# An antibody Fv against an archaeal thioredoxin-like protein

Let us begin with the surface our binder covers: a helical stretch of mixed charged and hydrophobic side chains, with a strand and a short loop nearby. It belongs to a thioredoxin-like fold domain-containing protein from a Heimdallarchaeota archaeon. Every structure and binding outcome here is computed, and none is measured.

Here is the target: MKKPKVEVFSPVGVCGCSFATWIDNVWDILMKYKDYLEIESLTSDSSRAHKLGVGGQTVVINGESIPVFLLEQTLLKLLGKTLPIGDVL

And here is our starting antibody Fv: VH: EVQLVESGGGLVQPGGSLRLSCEASEITLSSYEMNWVRQAPGKGLEWVSIIWAGGITNYADSVKGRFTISRDNSKNTMYLQMNSLRAEDTAVYYCARLEQYSYIKFWGQGTLVTVSS VL: QSVLTQPPSVSAAPGQKVTISCSGSSSIIGKRLVSWYQQLPGTAPKLLIYDNNKRASGIPDRFSGSKSGTSATLGITGLQTGDEADYYCGTIVYSQGRTVFGGGTKLTVL

This is the structural model for those sequences.
């Protein structure tokens, strides 16, 4: 079974305070499932971001943009039977 | 063989400046969070600075306003510009690549900066 | 005054077992992944353990890591004189991008 690809797009040249809150939320979630994911960090000015039509502070899973408040729910759906019961909330 | 190689260390007087370089081989710096970590003689490891893949930076309070981290992706090289150097900045400076926001897998060999009169 | 607290030193004879502790808050140790680094005299740090309990490539299985509550532990069995080194635990404060290190533990093999 193929690990879901999670792409994390960082903004370029923004204030760190709003980015800091967002990055904390994203990575606190991703680290729970790290062994089951293929994670890549990219920038909002990358060719990949242009291809997907996404900006900074964006999480993309298997090509689809996912808002942070749905991130863990989306991961649980994708990983369902792959996870040991002890790792699921 | 994966290597991070620091250079640019040396002896400098207080108030002086140095620019450290970290050149990578066999690995790419552009998509990773790169760090400077320092170690004063006989002391522990102290984080100094990070540059995120997107170019956002942060610094330890002790160096903020005096040090600037930067990266040249075309040369696969990271830099630390150190201005207004103080005696307490004397340390070995390590280049370090953060993996998956959880651990440092690759460390350079370090370059010594000595700040004294 | 490190956020992560380690004993300053430990010692044991060759062949024995030693453990090195790393204590912190629930928000740093309890919540986050812990890594361990070995620094042999005169050398750069080297990754031993990542993600609480996973050995880095090439690290023998006599090195182990664990985490319970607000404490992480590095275990070393079958001690060898070549294990004399400083050992550091570490974790990440994501919002700052900061790697937080423990104060280090000097292991002496008698």
């Amino acid at each position: 079974m193929k690990k879901p690809k999670v792409e994390v797009f960082s903004p370029v040249g923004v204030c760190g305070c709003s980015f800091a809150t967002w990055i904390d939320n994203v990575w606190d979630i991703l680290m729970k499932y790290k062994d089951y994911l293929e994670i890549e960090s990219l920038t909002s000015d990358s060719s990949r971001a242009h291809k997907l039509g996404v900006g900074g502070q964006t999480v993309v899973i298997n090509g689809e943009s996912i808002p942070v408040f749905l991130l863990e729910q989306t991961l649980l759906k994708l990983l369902g039977k792959t996870l040991p019961i002890g790792d699921v909330l | 063989e994966v290597q991070l190689v620091e250079s640019g260390g040396g002896l400098v007087q207080p108030g002086g400046s140095l620019r450290l370089s970290c050149e990578a081989s066999e690995i790419t710096l552009s998509s990773y969070e790169m760090n400077w970590v320092r170690q004063a003689p006989g002391k522990g490891l102290e984080w100094v600075s990070i540059i995120w893949a997107g170019g956002i930076t942060n610094y330890a309070d002790s160096v903020k306003g005096r040090f600037t981290i930067s990266r040249d992706n075309s040369k696969n090289t990271m830099y630390l510009q150190m201005n207004s150097l103080r005696a307490e900045d004397t340390a070995v400076y390590y280049c370090a690549r953060l993996e998956q926001y959880s651990y440092i897998k690759f460390w350079g060999q370090g370059t010594l900066v000595t700040v004294s009169s | 005054q490190s956020v992560l607290t380690q004993p300053p030193s430990v010692s044991a004879a060759p062949g024995q077992k030693v453990t090195i502790s790393c204590s912190g808050s629930s928000s740093i140790i309890g919540k986050r992944l812990v890594s361990w680094y070995q620094q042999l005299p005169g050398t750069a740090p080297k990754l031993l353990i990542y993600d609480n309990n996973k050995r880095a490539s090439g690290i023998p299985d006599r090195f182990s890591g664990s985490k319970s509550g607000t404490s992480a532990t590095l275990g070393i069995t079958g001690l060898q004189t070549g294990d004399e080194a400083d050992y550091y635990c570490g974790t990440i404060v994501y919002s700052q991008g900061r790697t937080v290190f423990g104060g280090g533990t000097k292991l002496t093999v008698l």

Numbering runs sequentially along each chain. Binder residues are labelled heavy-chain or light-chain, and residues without a chain label are the target's. Each mutant is made from, and compared with, the baseline, meaning the best design so far.

## 1. Heavy-chain 54, 102 and 103, light-chain 94

We put methionine, leucine and glutamate in place of heavy-chain Gly54, Ser102 and Tyr103, and leucine in place of light-chain Tyr94. Applied to this binder, these swaps yield a much looser predicted binder.

In the baseline, light-chain Tyr94 rests on Trp27 and Met31, and heavy-chain Ser102 hydrogen-bonds to Lys34. Heavy-chain Gly54 and Tyr103 graze Thr43 and Lys34, respectively. The mutant cannot be placed reliably on the target. Losing an aromatic ring and a hydrogen-bonding hydroxyl could both hurt, but we cannot separate the swaps.

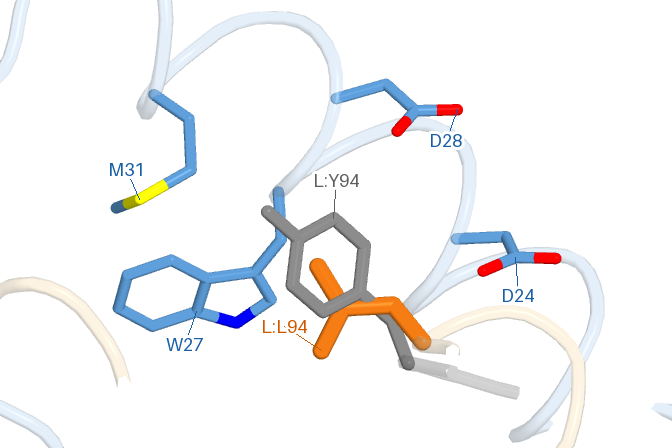
Leucine in place of light-chain Tyr94, laid onto the earlier pose near Trp27 and Met31, with the old side chain gray, the new one orange and target residues blue. The close-ups each come from a single predicted structure, whose polar contacts are dashed; the text counts only contacts that most of the models share.

## 2. Heavy-chain 56, 102 and 103, light-chain 94

Now take threonine, aspartate and histidine in place of heavy-chain Ile56, Ser102 and Tyr103, with phenylalanine in place of light-chain Tyr94. Predicted affinity following these swaps turns out lower.

Heavy-chain Ile56 only skims Pro11 and Val14 in the baseline. Phenylalanine preserves a ring, and aspartate could in principle pair with Lys34, yet no trustworthy pose emerges to show either contact.

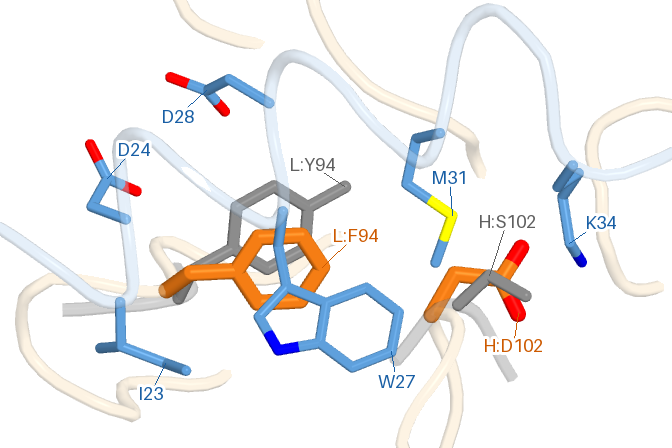
Phenylalanine in place of light-chain Tyr94 and aspartate in place of heavy-chain Ser102, with Trp27, Met31 and Lys34.

## 3. Heavy-chain 31, 33 and 100, light-chain 33

Carrying threonine, leucine and asparagine in place of heavy-chain Ser31, Glu33 and Gln100, plus lysine in place of light-chain Leu33, the binder is greatly impaired in predicted binding.

The first two positions contribute little direct contact. Heavy-chain Gln100, however, lies against Lys34 and hydrogen-bonds to it, while light-chain Leu33 covers Met31. A shorter amide might fall short, and a charge may suit methionine poorly, but the mutant's pose is too uncertain to tell.

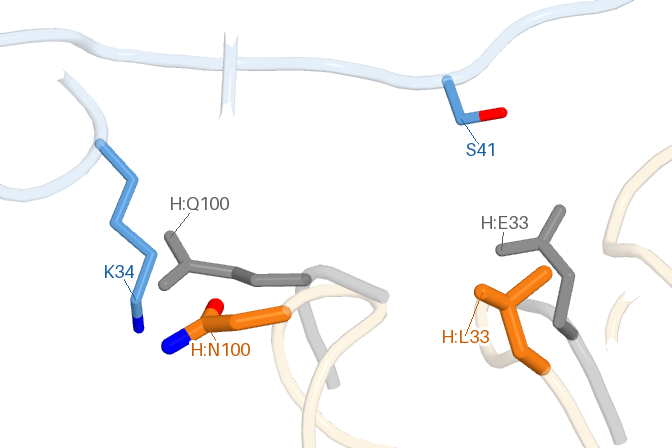
Asparagine and leucine in place of heavy-chain Gln100 and Glu33, with Lys34 and Ser41.

## 4. Light-chain 32

Lysine in place of light-chain Arg32 is predicted to yield a much tighter binder.

Both side chains in this CDR-L1 position form a salt bridge with Asp28, and elsewhere heavy-chain Tyr101 gains packing on Ser41. Perhaps the slimmer lysine lets the Fv settle more comfortably, though the contacts hardly explain so large an effect. This becomes our baseline.

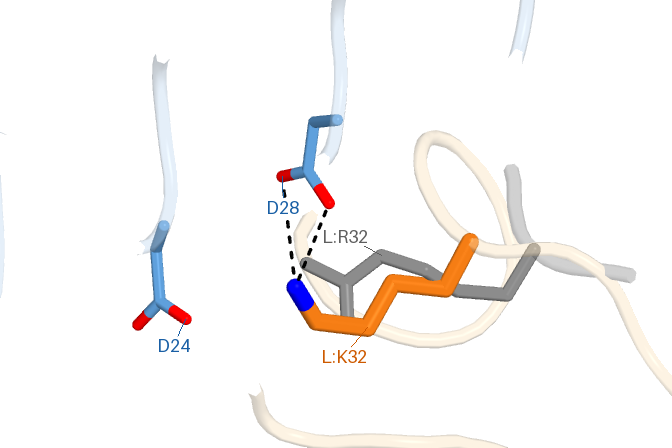
Lysine in place of light-chain Arg32, with Asp24 and Asp28.

## 5. Light-chain 33

Computed affinity with tryptophan in place of light-chain Leu33 turns out far lower.

The leucine nestles against Met31 and Lys34, whereas the tryptophan mutant finds no convincing pose. I infer that this spot suits a modest hydrophobic side chain and lacks room for a double ring.

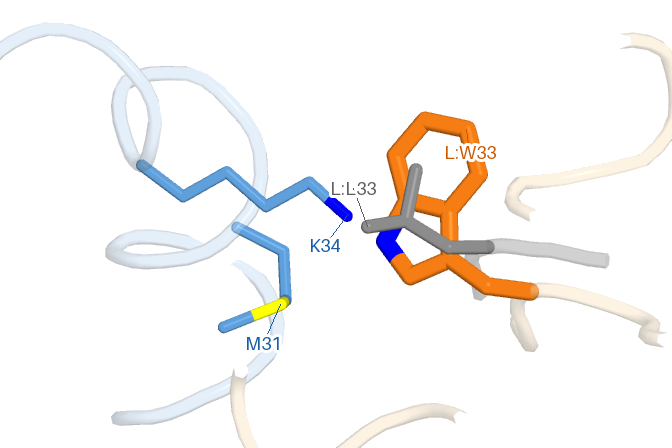
Tryptophan in place of light-chain Leu33, with Met31 and Lys34.

## 6. Heavy-chain 29, 31 and 57, light-chain 32

With isoleucine, asparagine and isoleucine in place of heavy-chain Leu29, Ser31 and Thr57, and arginine in place of light-chain Lys32, predicted binding is impaired relative to the baseline.

None of these heavy-chain positions touches the target steadily, before or after. Arginine bridges Asp24 as well as Asp28, but light-chain Tyr94 loses Met31. Notice that an extra salt bridge need not mean a better design. Given mutant 4, I suspect the arginine, although it is not isolated here.

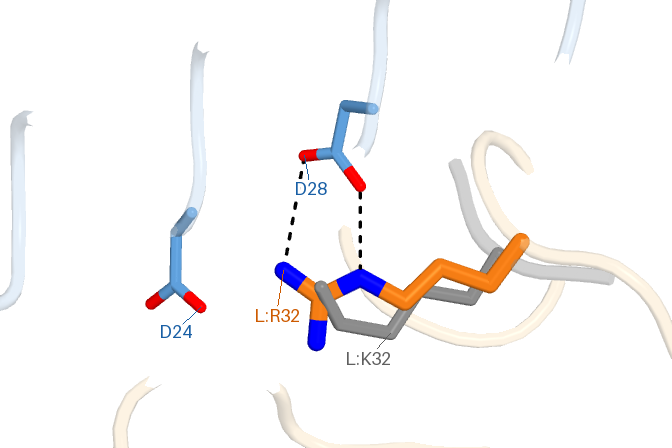
Arginine in place of light-chain Lys32, with Asp24 and Asp28.

## 7. Heavy-chain 33 and 101, light-chain 32 and 53

Leucine and phenylalanine in place of heavy-chain Glu33 and Tyr101, together with arginine and serine in place of light-chain Lys32 and Asn53, yield a far looser predicted binder.

Heavy-chain Tyr101, in CDR-H3, packs against Trp27, Ile39 and Ser41 and hydrogen-bonds to the backbone of the latter two. Phenylalanine, lacking the hydroxyl, loses those bonds and trades Ser41 for Met31. Arginine again reaches both aspartates, while light-chain Tyr94 loses a backbone hydrogen bond to Asp24. The other swapped positions make no steady contact. The missing hydroxyl is one plausible cause.

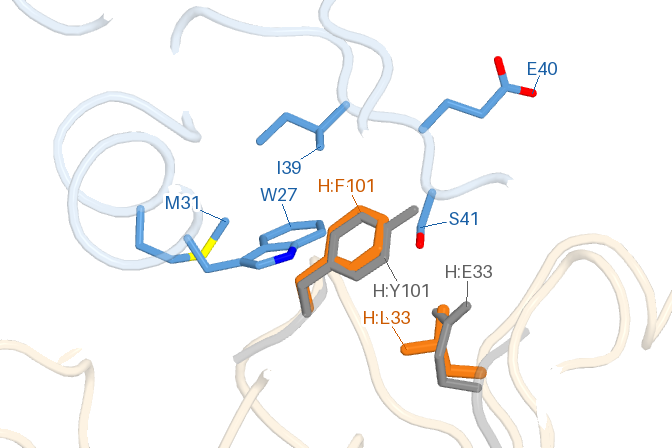
Phenylalanine and leucine in place of heavy-chain Tyr101 and Glu33, with Trp27, Met31, Ile39 and Ser41.

## 8. Light-chain 97

Predicted affinity following the swap to proline in place of light-chain Gly97 turns out higher.

Neither residue has a lasting contact with the target, but light-chain Lys32 now pairs with Asp24 as well as Asp28. Proline restricts a backbone that glycine leaves flexible, so it may help indirectly by steadying CDR-L3. We carry it forward.

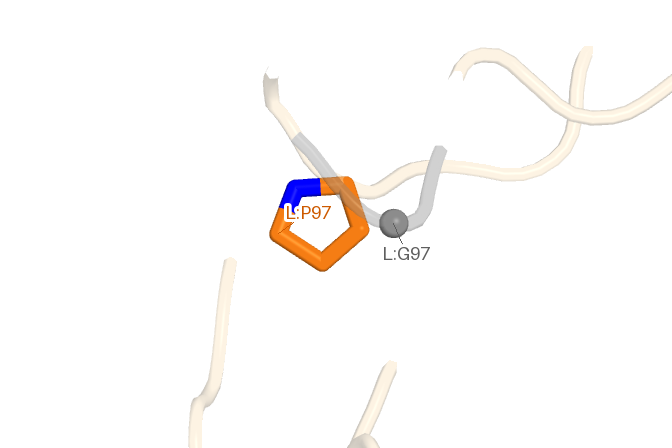
Proline in place of light-chain Gly97, with no target residue close enough to draw.

## 9. Heavy-chain 29

Carrying isoleucine in place of heavy-chain Leu29, the binder is essentially unchanged in predicted binding.

We are exchanging similar hydrophobic side chains in CDR-H1, and neither engages the target. The baseline keeps its leucine.

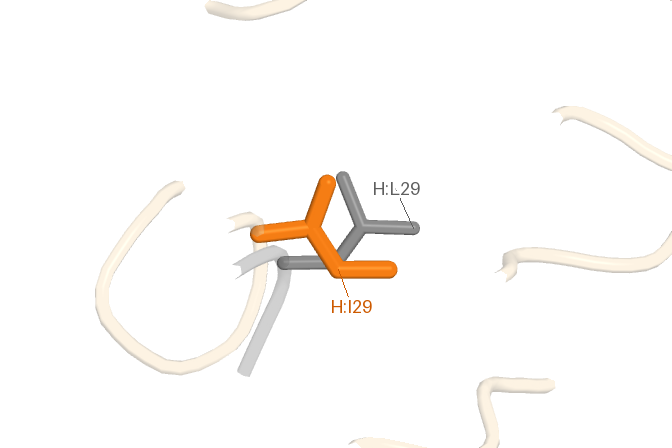
Isoleucine in place of heavy-chain Leu29, with no target residue near enough to show.

## 10. Heavy-chain 31, 98 and 101, light-chain 32

Asparagine, aspartate and phenylalanine in place of heavy-chain Ser31, Leu98 and Tyr101, with arginine in place of light-chain Lys32, yield a looser binder in the prediction.

The first two sites have no steady target contact. Phenylalanine again forfeits the hydrogen bonds to the strand, and here loses Met31 too. Arginine holds Asp24 but releases Asp28, and the backbones of light-chain Tyr94 and Ser95 let go of Asp24. A new hydrogen bond from heavy-chain Gln100 to Asp35 apparently cannot compensate. No one swap can take the blame.

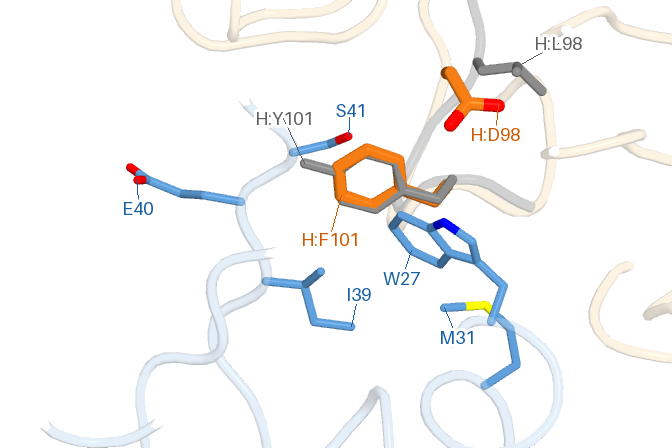
Phenylalanine and aspartate in place of heavy-chain Tyr101 and Leu98, with Trp27, Met31, Ile39 and Ser41.

## 11. Heavy-chain 31, 56 and 57, light-chain 95

Consider asparagine, threonine and isoleucine in place of heavy-chain Ser31, Ile56 and Thr57, with tyrosine in place of light-chain Ser95. Computed affinity turns out higher.

The serine touches Ala20 and hydrogen-bonds to Asp24. Tyrosine gives up those bonds, but spreads over Ala20 and Ile23 and hydrogen-bonds to the backbone of Cys15. Heavy-chain 56 shifts its faint contact from Ser10 and Pro11 to Ser41 and Thr43, while heavy-chain 31 and 57 remain uninvolved.

Elsewhere, heavy-chain Gly54 gains a backbone-to-backbone hydrogen bond with Thr43, and heavy-chain Gln100 bonds to Asp35. Heavy-chain Tyr101 picks up Glu40 but loses Met31 and its bond to Ile39. The new ring is an attractive explanation, yet the credit belongs to the whole set, which enters the baseline.

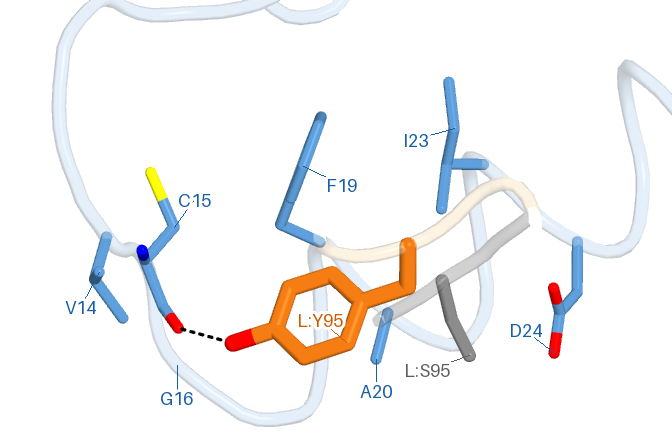
Tyrosine in place of light-chain Ser95, with Cys15, Ala20, Ile23 and Asp24.

## 12. Heavy-chain 55

Carrying threonine in place of heavy-chain Gly55, the binder is impaired in modelled binding.

Either residue just brushes Thr43, but neighbouring heavy-chain Gly54 loses its backbone bond to that residue, and heavy-chain Gln100 loses Asp35. Glycine may permit a CDR-H2 turn that branched threonine resists.

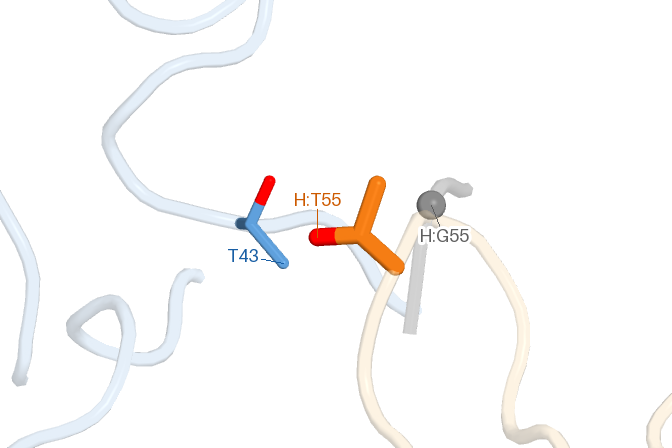
Threonine in place of heavy-chain Gly55, with Thr43.

## 13. Light-chain 32

Aspartate in place of light-chain Lys32 is expected to yield a far looser binder.

The lysine pairs with Asp24 and Asp28, and with its charge reversed, no dependable pose remains. Repulsion from those two carboxylates is the natural inference.

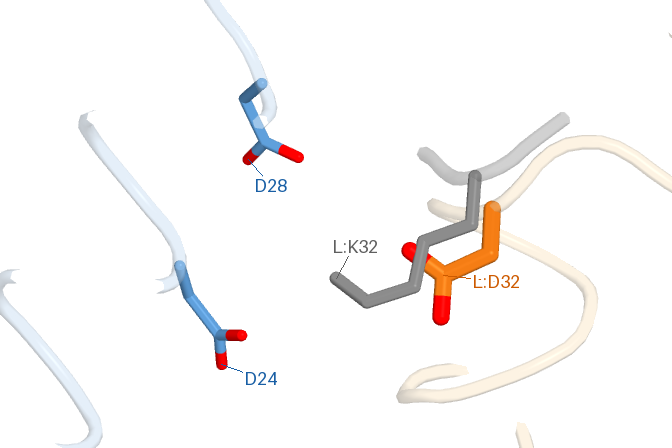
Aspartate in place of light-chain Lys32, with Asp24 and Asp28.

## 14. Light-chain 96

Predicted affinity with arginine in place of light-chain Gln96 turns out about the same.

Glutamine only grazes Val14, whereas arginine lies against it. That peripheral contact seems worth little, and the new charge gains no salt bridge. We keep glutamine.

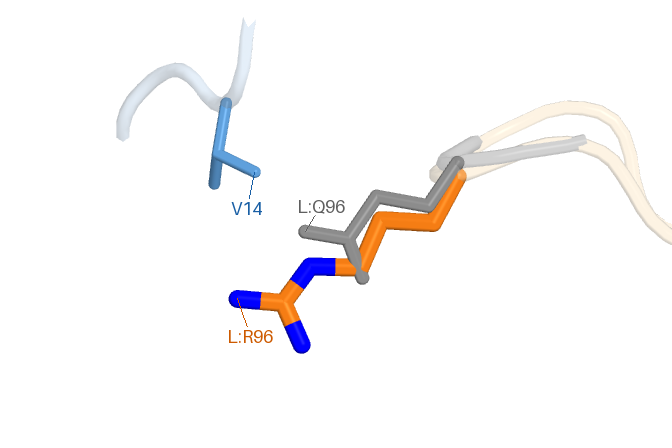
Arginine in place of light-chain Gln96, with Val14.

## 15. Heavy-chain 101

With glutamine in place of heavy-chain Tyr101, the binder is predicted to be impaired against the baseline.

Tyrosine spans Trp27, Ile39, Glu40 and Ser41, bonding to the Ser41 backbone. Glutamine bonds to the Ile39 backbone instead and packs only against Trp27. Heavy-chain Trp52 gains contact with Trp27, but heavy-chain Gly54 loses its bond to Thr43. A hydrogen bond without the broad ring appears insufficient.

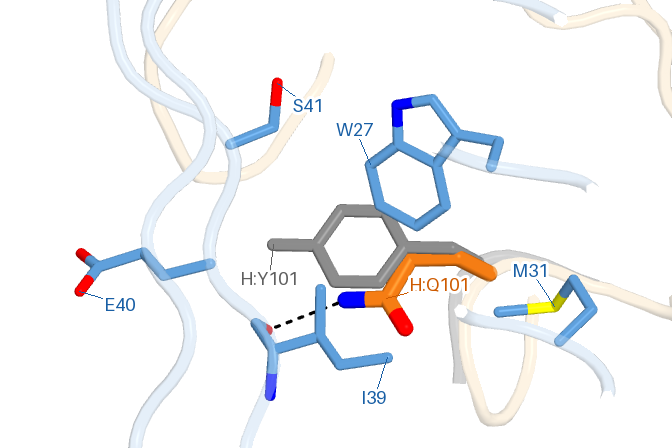
Glutamine in place of heavy-chain Tyr101, with Trp27, Ile39, Glu40 and Ser41.

## 16. Heavy-chain 101

Threonine in place of heavy-chain Tyr101 yields a looser predicted binder.

It retains Trp27 but none of the tyrosine's strand contacts. Again heavy-chain Trp52 meets Trp27, and the bond to Thr43 disappears. Threonine has a hydroxyl, but presumably too little reach to deliver it.

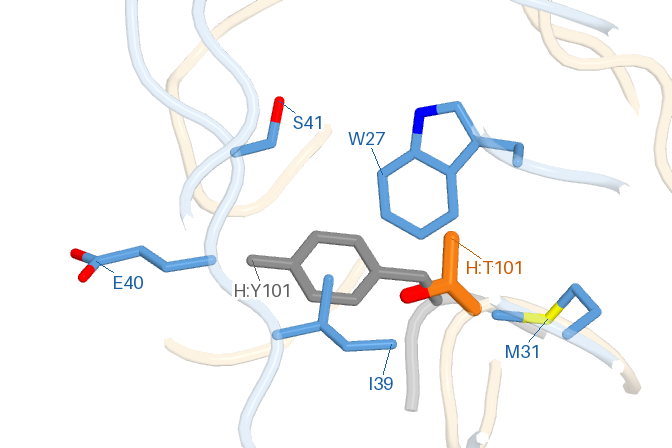
Threonine in place of heavy-chain Tyr101, with Trp27, Ile39, Glu40 and Ser41.

## 17. Heavy-chain 56

Computed affinity with leucine in place of heavy-chain Thr56 turns out practically unchanged.

Threonine skims Ser41 and Thr43, while leucine rests on Ser10 and Thr43. Extra hydrophobic contact with these small polar residues seems to offer little, so threonine stays.

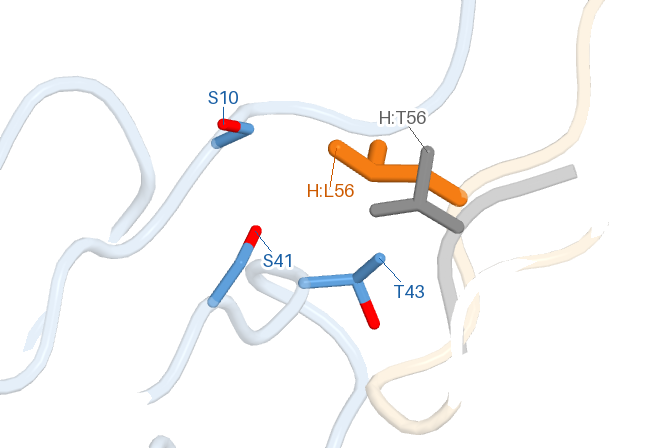
Leucine in place of heavy-chain Thr56, with Ser10, Ser41 and Thr43.

## What this surface asks of a binder

Our best design is mutant 11, with a confidently modelled interface and far better predicted binding than the start. It carries heavy-chain Asn31, Thr56 and Ile57, and light-chain Lys32, Tyr95 and Pro97.

Here is its sequence: VH: EVQLVESGGGLVQPGGSLRLSCEASEITLSNYEMNWVRQAPGKGLEWVSIIWAGGTINYADSVKGRFTISRDNSKNTMYLQMNSLRAEDTAVYYCARLEQYSYIKFWGQGTLVTVSS VL: QSVLTQPPSVSAAPGQKVTISCSGSSSIIGKKLVSWYQQLPGTAPKLLIYDNNKRASGIPDRFSGSKSGTSATLGITGLQTGDEADYYCGTIVYYQPRTVFGGGTKLTVL

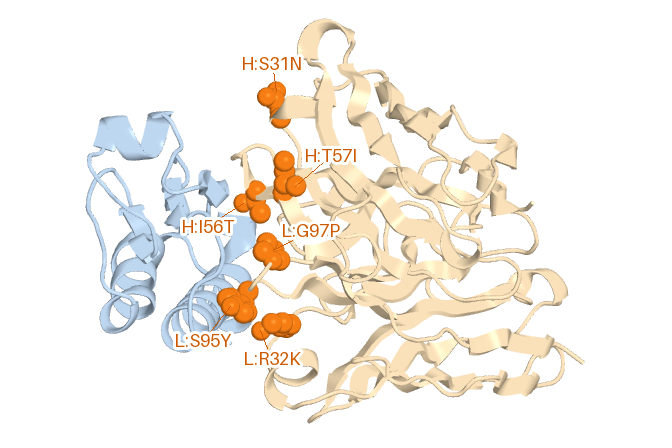
The final complex, with the target pale blue, the binder pale orange and side chains that differ from the start as orange spheres.

The predictions favor a positive charge facing Asp24 and Asp28, specifically lysine at light-chain 32. They favor tyrosine at heavy-chain 101, where ring and hydroxyl together appear to link Trp27 with the strand. Around Met31 they favor the modest light-chain Leu33, with light-chain Tyr94 covering Trp27 and Met31. Light-chain Tyr95 adds a ring over Ala20 and Ile23, although it is never tested alone.

At Lys34 and Asp35, the favored design offers polar partners: hydrogen bonds from heavy-chain Gln100 and Ser102, and salt bridges from light-chain Asp51 to Lys34 and light-chain Lys54 to Asp35. Their separate worth is untested. Loop shape seems to matter too, with proline preferred at light-chain 97 and glycine at heavy-chain 55, beside the backbone bond to Thr43.

The predictions argue against aspartate or arginine at light-chain 32, tryptophan's bulk at light-chain 33, and smaller side chains at heavy-chain 101. They give little reward for extra packing at heavy-chain 56 or light-chain 96.